# How a minibinder meets 5-hydroxyisourate hydrolase

## The helix and strand at the interface

The starting design is a 90-residue minibinder that lays one helix across a sheet of its target, 5-hydroxyisourate hydrolase, and pairs a short strand with that sheet's edge. All structures and outcomes here come from computational prediction and scoring of the interface, not from measurement.

Target sequence: MSSASDISPLSTHVLNTGDGVPAQRMTLSLHRLEPRITVWSLVTVGSTNEDGRCPGLISRDAFTPGMYKMRFETQQYWESLGQSSFYPYVEIIFTITDVDQRLHVPLLISRFSYSTYRGS

Starting binder: SNYQDLSGESLEELAREGRRLLAEARAKGGEKLTEDERMTIARFFMAHANAANLQDPEELARARELEEQAVEIFRKQGIEFEFHSAYLNQ

This is the structural model for those sequences.
Amino acid sequence: MSSASDISPLSTHVLNTGDGVPAQRMTLSLHRLEPRITVWSLVTVGSTNEDGRCPGLISRDAFTPGMYKMRFETQQYWESLGQSSFYPYVEIIFTITDVDQRLHVPLLISRFSYSTYRGS
Amino acid sequence: SNYQDLSGESLEELAREGRRLLAEARAKGGEKLTEDERMTIARFFMAHANAANLQDPEELARARELEEQAVEIFRKQGIEFEFHSAYLNQ
């Protein structure tokens, strides 16, 4: 078990693979689905740091079973670099059933493509 | 982590490095890949897919073959891998 001070059970890492650098200052948001009324409820808004990471996405106490959505503002990121993106944003939707496990959901981007993977 | 070593490389160099990393991952097949190893595999695949001249049928076929290899390795690890491209999703 790690003792690092900013550990979140949910993490991401955004890499700009087109330029070979971390994607800094990309806005992202985390939502959780409220199934009774079928609406996405905002959990957090953040941005990636110099390493392309966003610490503190969710506390362990707030991380409950359910369906989550992580939205990355990729077009805003590329536009801040004077470029354009084929994808105006990227959303990654996943379901959590075991809240005791950590989940890492990275995003690799270029102006015309993206990839992600998820798993323990 | 070696996340900055992908820019500017030729398609052949990227493909060779990706095959090497995929082969290393397969040799370790009884143990879970570390997060750095997963990211390295995904980075090399992304760089390969972005660098390929996808109007060249041989480069396109090679990119699809590498994608299939990466998907299979991740799947055996219980990892869902997704790749989306304006040029490959026609």

On binder helix 2, M39, A42, R43 and M46 gather around target L108 and cover a largely nonpolar patch that includes L15 and Y117. Hydrogen bonds flank the patch: binder E35 reaches target H104 and Y117, and binder N50 reaches target T17, S110 and S113. Along the strand and the following loop, binder E80, E82, H84 and A86 pair backbone to backbone with target R118, T116, Y114 and F112, respectively.

Each candidate is made from the current lead, the best design so far, and compared with it.

## The paired strand and the helices beside it

Candidate 1 combines R38Q and A49D in helix 2 with E82Q in the strand, and computed binding drops sharply. In the lead, binder R38 lies against target Y117 and E82 against T116, while A49 has no steady partner. The variant cannot be placed reliably, and the loss cannot be assigned to any one swap.

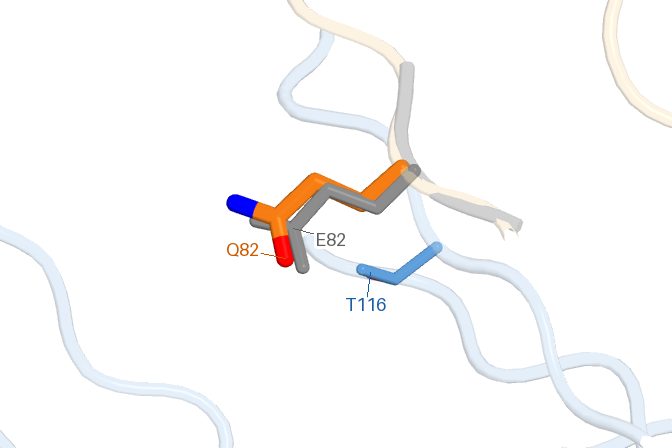
The binder swap E82Q beside target T116, with the old side chain gray, the new one orange and the target blue. The close-ups each come from a single predicted structure, whose polar contacts are dashed; a bond that most other predictions lack is treated as absent in the text.

Candidate 2, with the strand swaps E82A and H84Y, is predicted to destabilize the complex greatly. The original side chains rest on target T116 and Y114, and no dependable pose emerges without them. Since alanine and tyrosine can make the same backbone bonds, side-chain fit may matter to the pairing.

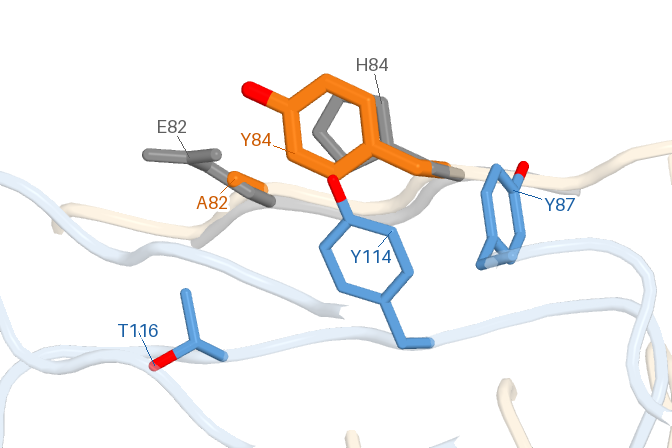
Binder swaps H84Y and E82A with target Y87, Y114 and T116.

Candidate 3 carries only A23E, in helix 1, and is inferior by the score. Neither residue has a steady target contact, so the interface offers no explanation. A larger, charged side chain might disturb the binder's own packing.

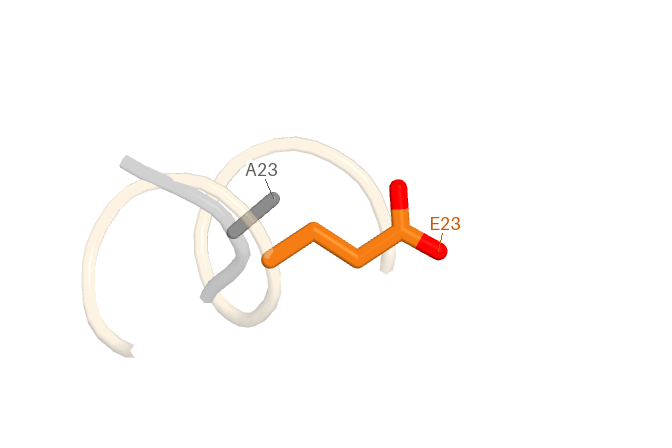
The binder swap A23E, with no target residue near enough to draw.

In candidate 4, Y3Q in helix 1 and F83S in the strand are predicted to diminish binding severely. Binder Y3 normally leans on target L15, and F83 covers target S113 and S115. Losing two aromatic surfaces is a plausible cause, although the variant's placement is too uncertain to confirm it.

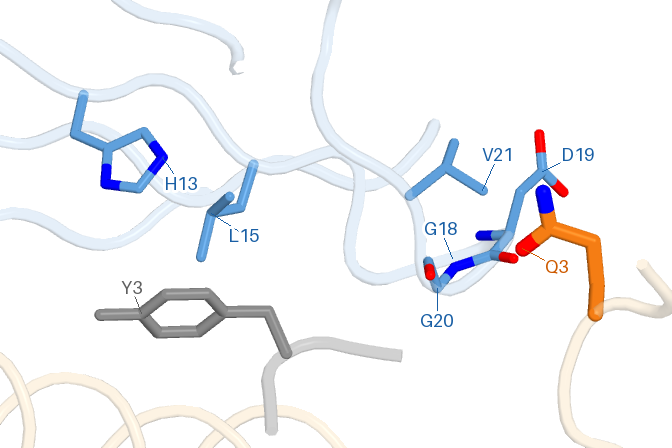
Binder Y3Q near target H13, L15 and V21, with the variant laid onto the earlier design's pose.

Candidate 5 joins R43I and M46Y in helix 2 to F83H in the strand, a set predicted to be strongly deleterious. In the lead, binder R43 covers target L15 and L108, while M46 and F83 meet at target S115. No trustworthy pose remains, perhaps because several adjoining surfaces change shape at once.

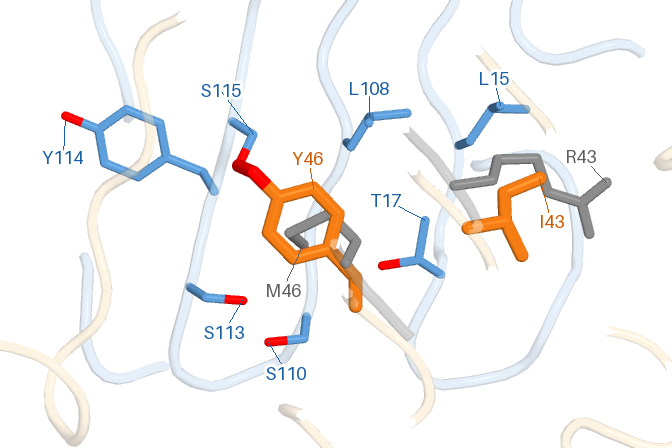
Binder swaps M46Y and R43I among target residues including L15, T17, L108 and S115.

Candidate 6 makes the single strand swap E82Y, and computed binding falls steeply. The glutamate both pairs with and packs against target T116, whereas the tyrosine variant finds no convincing position. Here one swap is enough for the loss, which could reflect the ring's bulk, the missing negative charge, or both.

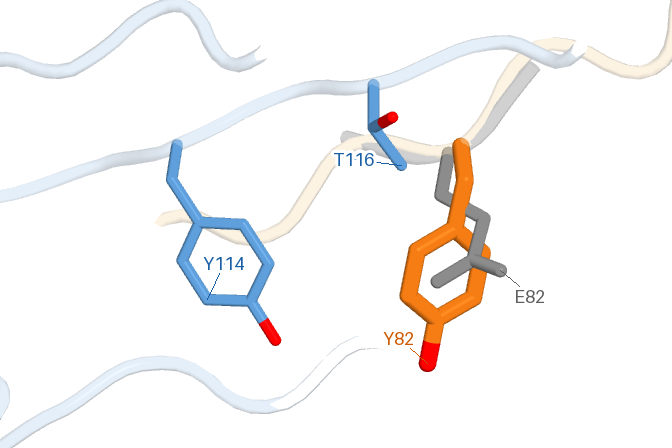
The binder swap E82Y next to target Y114 and T116.

With E82S and H84V in the strand and N89H in the tail, candidate 7 is far inferior by the score. The swaps replace side chains lying on target T116 and Y114, plus one that only grazes target Y87. Valine generally suits strands, yet this combination yields no reliable pose from which to read new contacts.

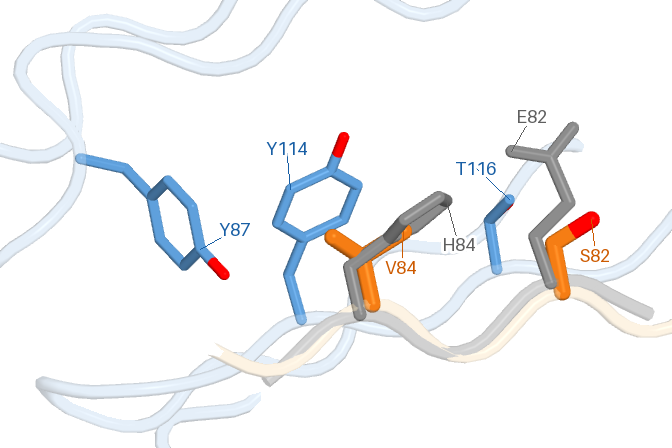
Binder swaps H84V and E82S alongside target Y87, Y114 and T116.

Candidate 8 alters helix 2 through E35K, R43H and N50T, and is predicted to destabilize the complex markedly. Binder E35 and N50 supply the hydrogen bonds on either side of the nonpolar patch, with R43 between them. Reversing one charge and shortening the reach at position 50 could undo both anchors, but the new arrangement is unresolved.

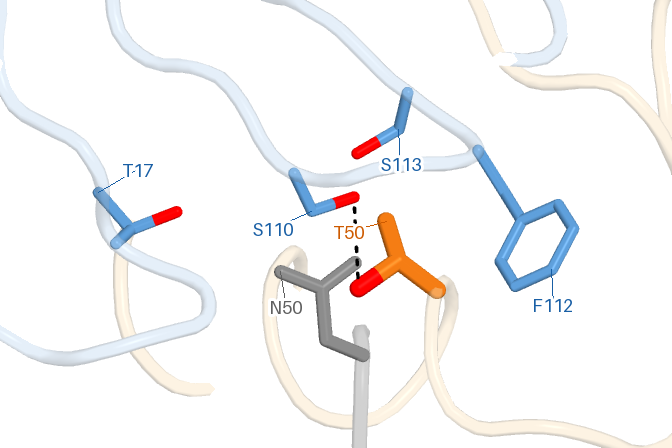
The binder swap N50T with target T17, S110, F112 and S113.

## Helix 2 and its surroundings

Candidate 9 introduces Q55E in the loop after helix 2, and computed binding goes up. Neither side chain holds a steady target contact, and elsewhere binder M39 loses its packing against target H13. The contacts do not explain the gain. Q55E is carried forward in the new lead.

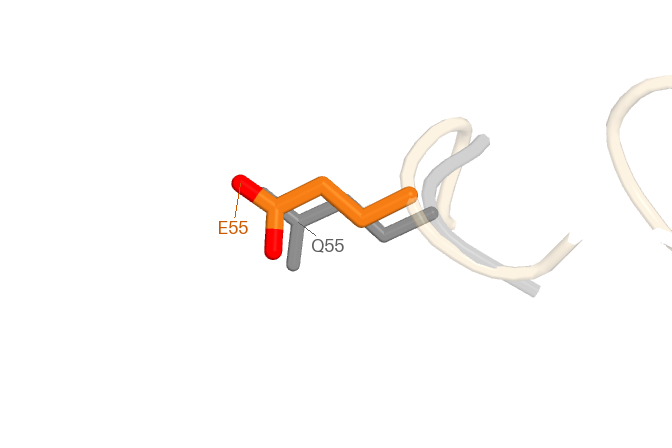
The binder swap Q55E, with no target residue within drawing distance.

Candidate 10 pairs R38A in helix 2 with A63V in helix 3 and is predicted to stabilize the complex. Alanine still touches target Y117, suggesting that this contact needs no long, charged side chain, while V63 has no steady target partner. Binder S85 gains hydrogen bonds to target S113 and the F112 backbone, and N50 trades its bond to target S113 for one to the T17 backbone. Binder E35 lets go of target Y117. Both swaps enter the current lead, their separate contributions unknown.

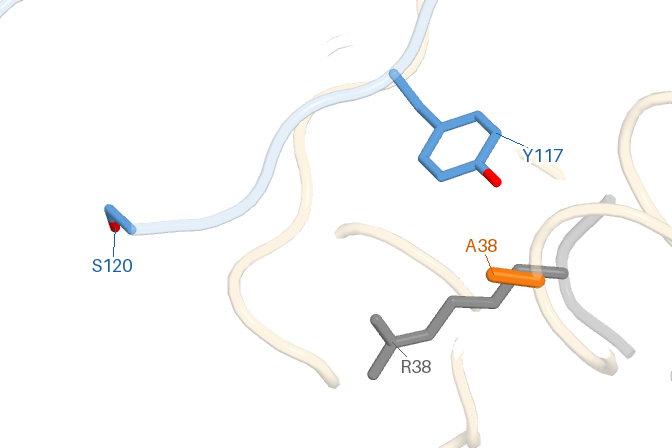
The binder swap R38A near target Y117 and S120.

Candidate 11, carrying N50D in helix 2 and E82D in the strand, is predicted to diminish binding. Binder D50 bonds to target S110 in place of T17. D82 keeps the backbone pairing and the salt bridge that E82 now makes with target R118, but no longer packs against T116. Binder F83 also loses touch with target S115. Either swap could be responsible, and preserving the charge at position 82 evidently does not preserve all its contacts.

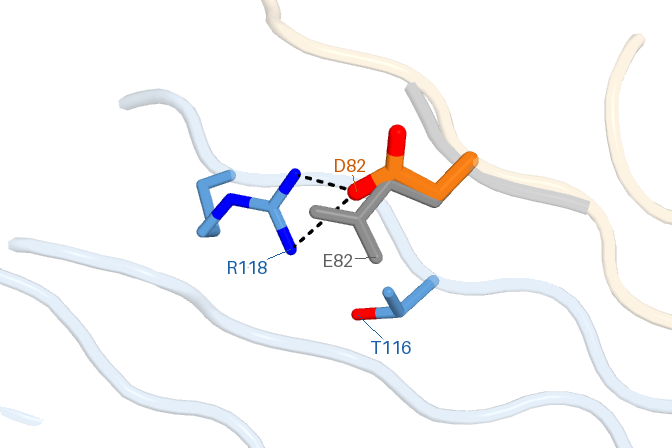
The binder swap E82D with target T116 and R118.

The lone helix 2 swap A49H makes candidate 12 much inferior by the score. Alanine has no steady target contact, and histidine only brushes target S113. Meanwhile, binder S85 loses its contacts with S113 and its bond to the target F112 backbone. The larger ring may crowd this polar junction while offering little in return.

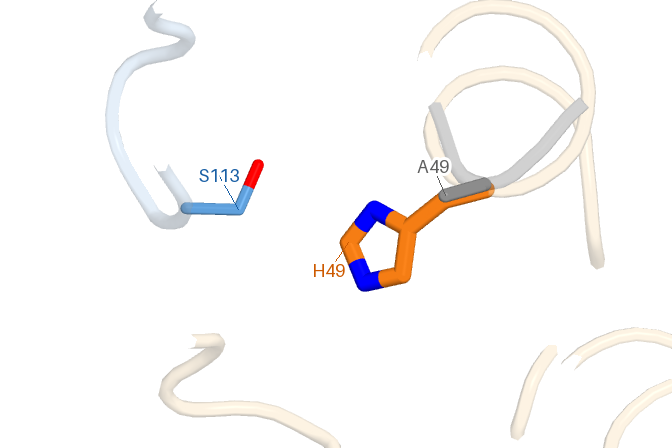
The binder swap A49H beside target S113.

Candidate 13 places R43M in helix 2, and computed binding goes down. Methionine covers target L15 and L108, just as arginine does. Binder Y3 regains target L15 and N50 regains target S113, but S85 loses its hold on S113 and the F112 backbone. That indirect loss may explain why a more hydrophobic residue does not help, even beside two leucines.

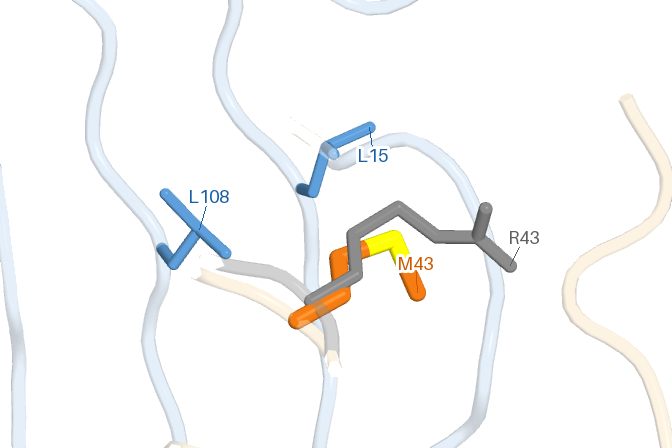
The binder swap R43M against target L15 and L108.

## The supporting helices and the sheet edge

Candidate 14 brings together R20E in helix 1 and R62E and E68D in helix 3, and is predicted to be highly deleterious. None of the original residues steadily contacts the target, and of the replacements only E20 grazes it, at R53. The whole pose shifts: binder L14 and E17 move onto the region around target L15 and T17, while binder E35 and A38 leave target H104 and Y117. The two charge reversals may favor a different docking arrangement.

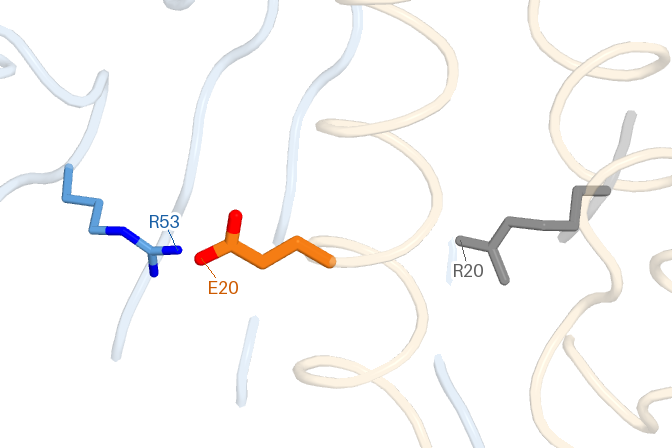
Binder R20E near target R53, with the old binder laid onto the new pose.

For candidate 15, with R43L in helix 2 and E80K and S85P in the strand, computed binding plunges. In the lead, binder R43 covers target L15 and L108, E80 forms a salt bridge with target R118, and S85 bonds to target Y87, F112 and S113. The variant has no reliable pose. Lysine could repel R118, and proline both removes the serine hydroxyl and constrains the backbone, but neither effect is isolated.

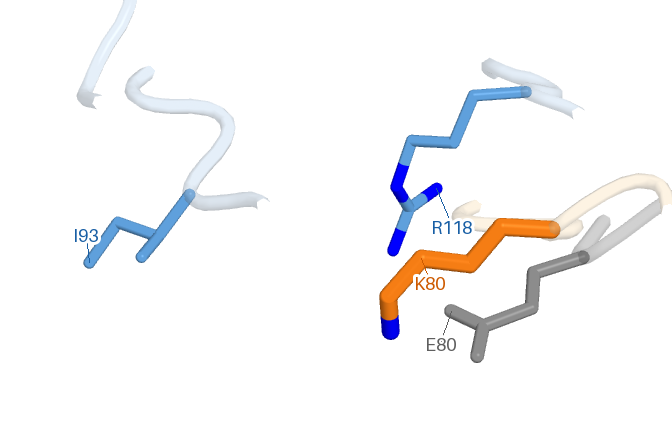
Binder E80K with target I93 and R118, the variant laid onto the earlier design's pose.

Candidate 16 combines G18L in helix 1 with A38T and F44Y in helix 2, and is predicted to boost binding. Threonine keeps alanine's contact with target Y117, and binder E35 recovers its packing and hydrogen bond there. Binder L18 and Y44 have no steady target contacts, though replacing a helical glycine could firm up the fold. The three swaps pass into the current lead as a group, with no way to divide the credit.

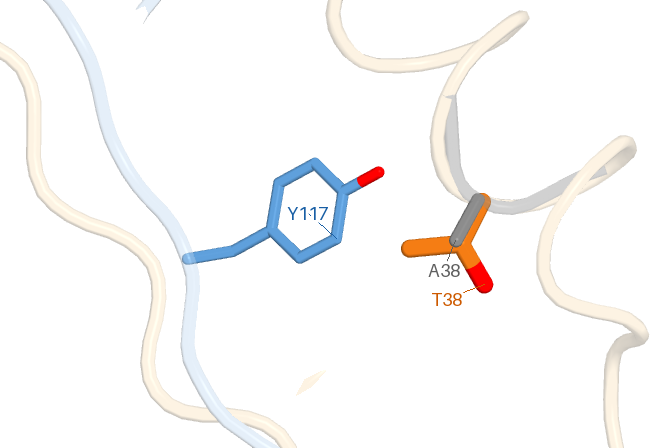
The binder swap A38T beside target Y117.

## The patch around target L108 and its borders

Candidate 17 has R43S in helix 2 and A86N just beyond the strand, and is predicted to destabilize the complex severely. Binder R43 had covered target L15 and L108, while A86 had nestled against target F86 and bonded to Y87 and F112. Serine may be too short for the first role or asparagine too large for the second, but the pose is too uncertain to tell.

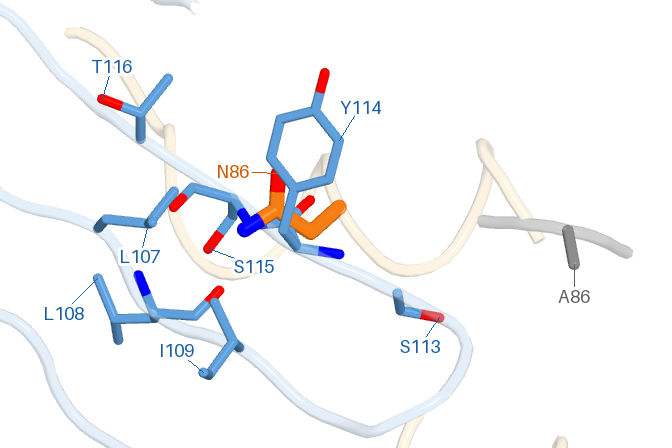
Binder A86N with target residues including L108, S113 and Y114, the variant laid onto the earlier design's pose.

Candidate 18 makes the helix 2 swap M46Y alone and is far inferior by the score. Tyrosine touches the same target residues as methionine, including T17, L108 and I109, and adds hydrogen bonds to S110 and S113. However, binder M39 comes off target L15 and L108, and A42 also leaves L108. The rigid ring seems to prop the helix away from the nonpolar patch, so local hydrogen bonds come at the cost of packing elsewhere.

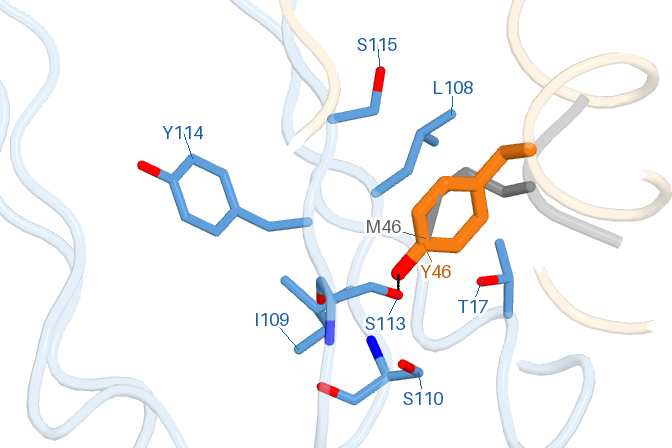
The binder swap M46Y among target residues including T17, L108, S110 and S113.

Candidate 19 couples M39N in helix 2 with E80D and E82T in the strand, and is predicted to diminish binding greatly. Binder M39 spreads over target H13, L15, P106, L108 and Y117, whereas the shorter, polar asparagine only skims part of that surface. D80 and T82 retain their backbone pairing but lose the salt bridges to target R118, and T82 also loses the packing against T116. Binder E35 separates from target Y117. Losses on both helix and strand probably contribute.

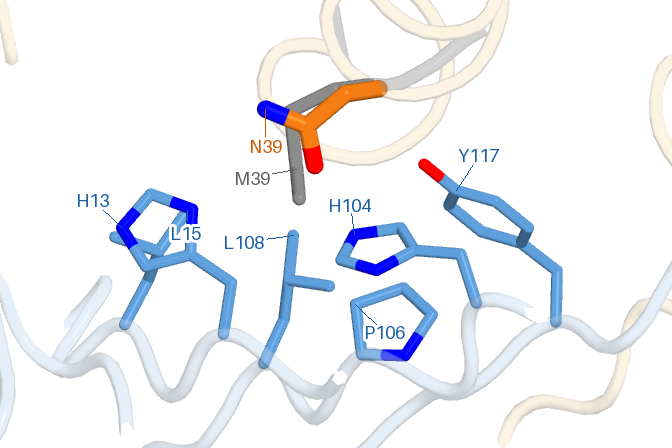
The binder swap M39N with target H13, L15, H104, P106, L108 and Y117.

## The interface as a whole

The best design is candidate 16, which is far superior to the start by the score. It carries G18L, R38T (by way of alanine), F44Y, Q55E and A63V. Only position 38 among these steadily touches the target, so part of the predicted gain appears to be indirect.

Final binder: SNYQDLSGESLEELARELRRLLAEARAKGGEKLTEDETMTIARYFMAHANAANLEDPEELARVRELEEQAVEIFRKQGIEFEFHSAYLNQ

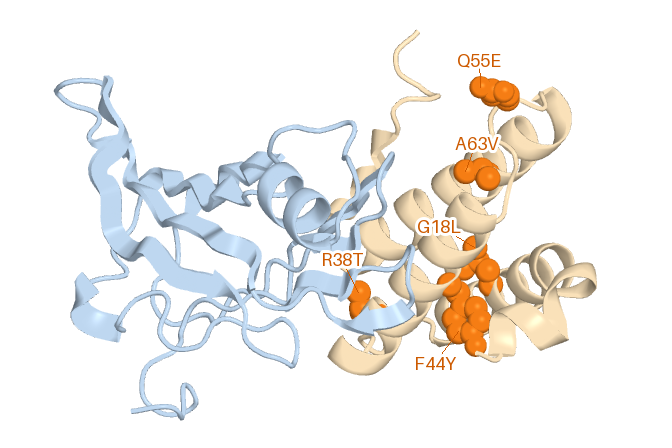
The whole final complex, with the target pale blue, the binder pale orange and side chains that differ from the start shown as orange spheres.

The predictions favor a helix seated closely on target L15, L108 and Y117. That means flexible, nonpolar methionines at binder positions 39 and 46, with a small alanine at 42 between them. Arginine is preferred to methionine at 43, while a compact threonine or alanine suffices at 38. Binder E35 and N50 provide polar anchors at target H104 and T17.

Along the sheet edge, the predictions favor an intact backbone pairing, with glutamates at binder 80 and 82 reaching target R118. The best design also keeps the rings of F81, F83 and H84 against the target strand, the S85 hydroxyl by target F112 and S113, and a small A86. Most of these were changed only in combination or not at all, so their individual requirements are less certain.

The clearest things to avoid, each supported by a single swap, are tyrosine at binder 46 or 82, histidine at 49 and, less severely, methionine at 43 or glutamate at 23. Combined swaps also argue for caution with charge reversals, a short polar residue at 39 and proline in the strand. Overall, the predictions favor preserving the fit of helix and strand together while refining the residues around them.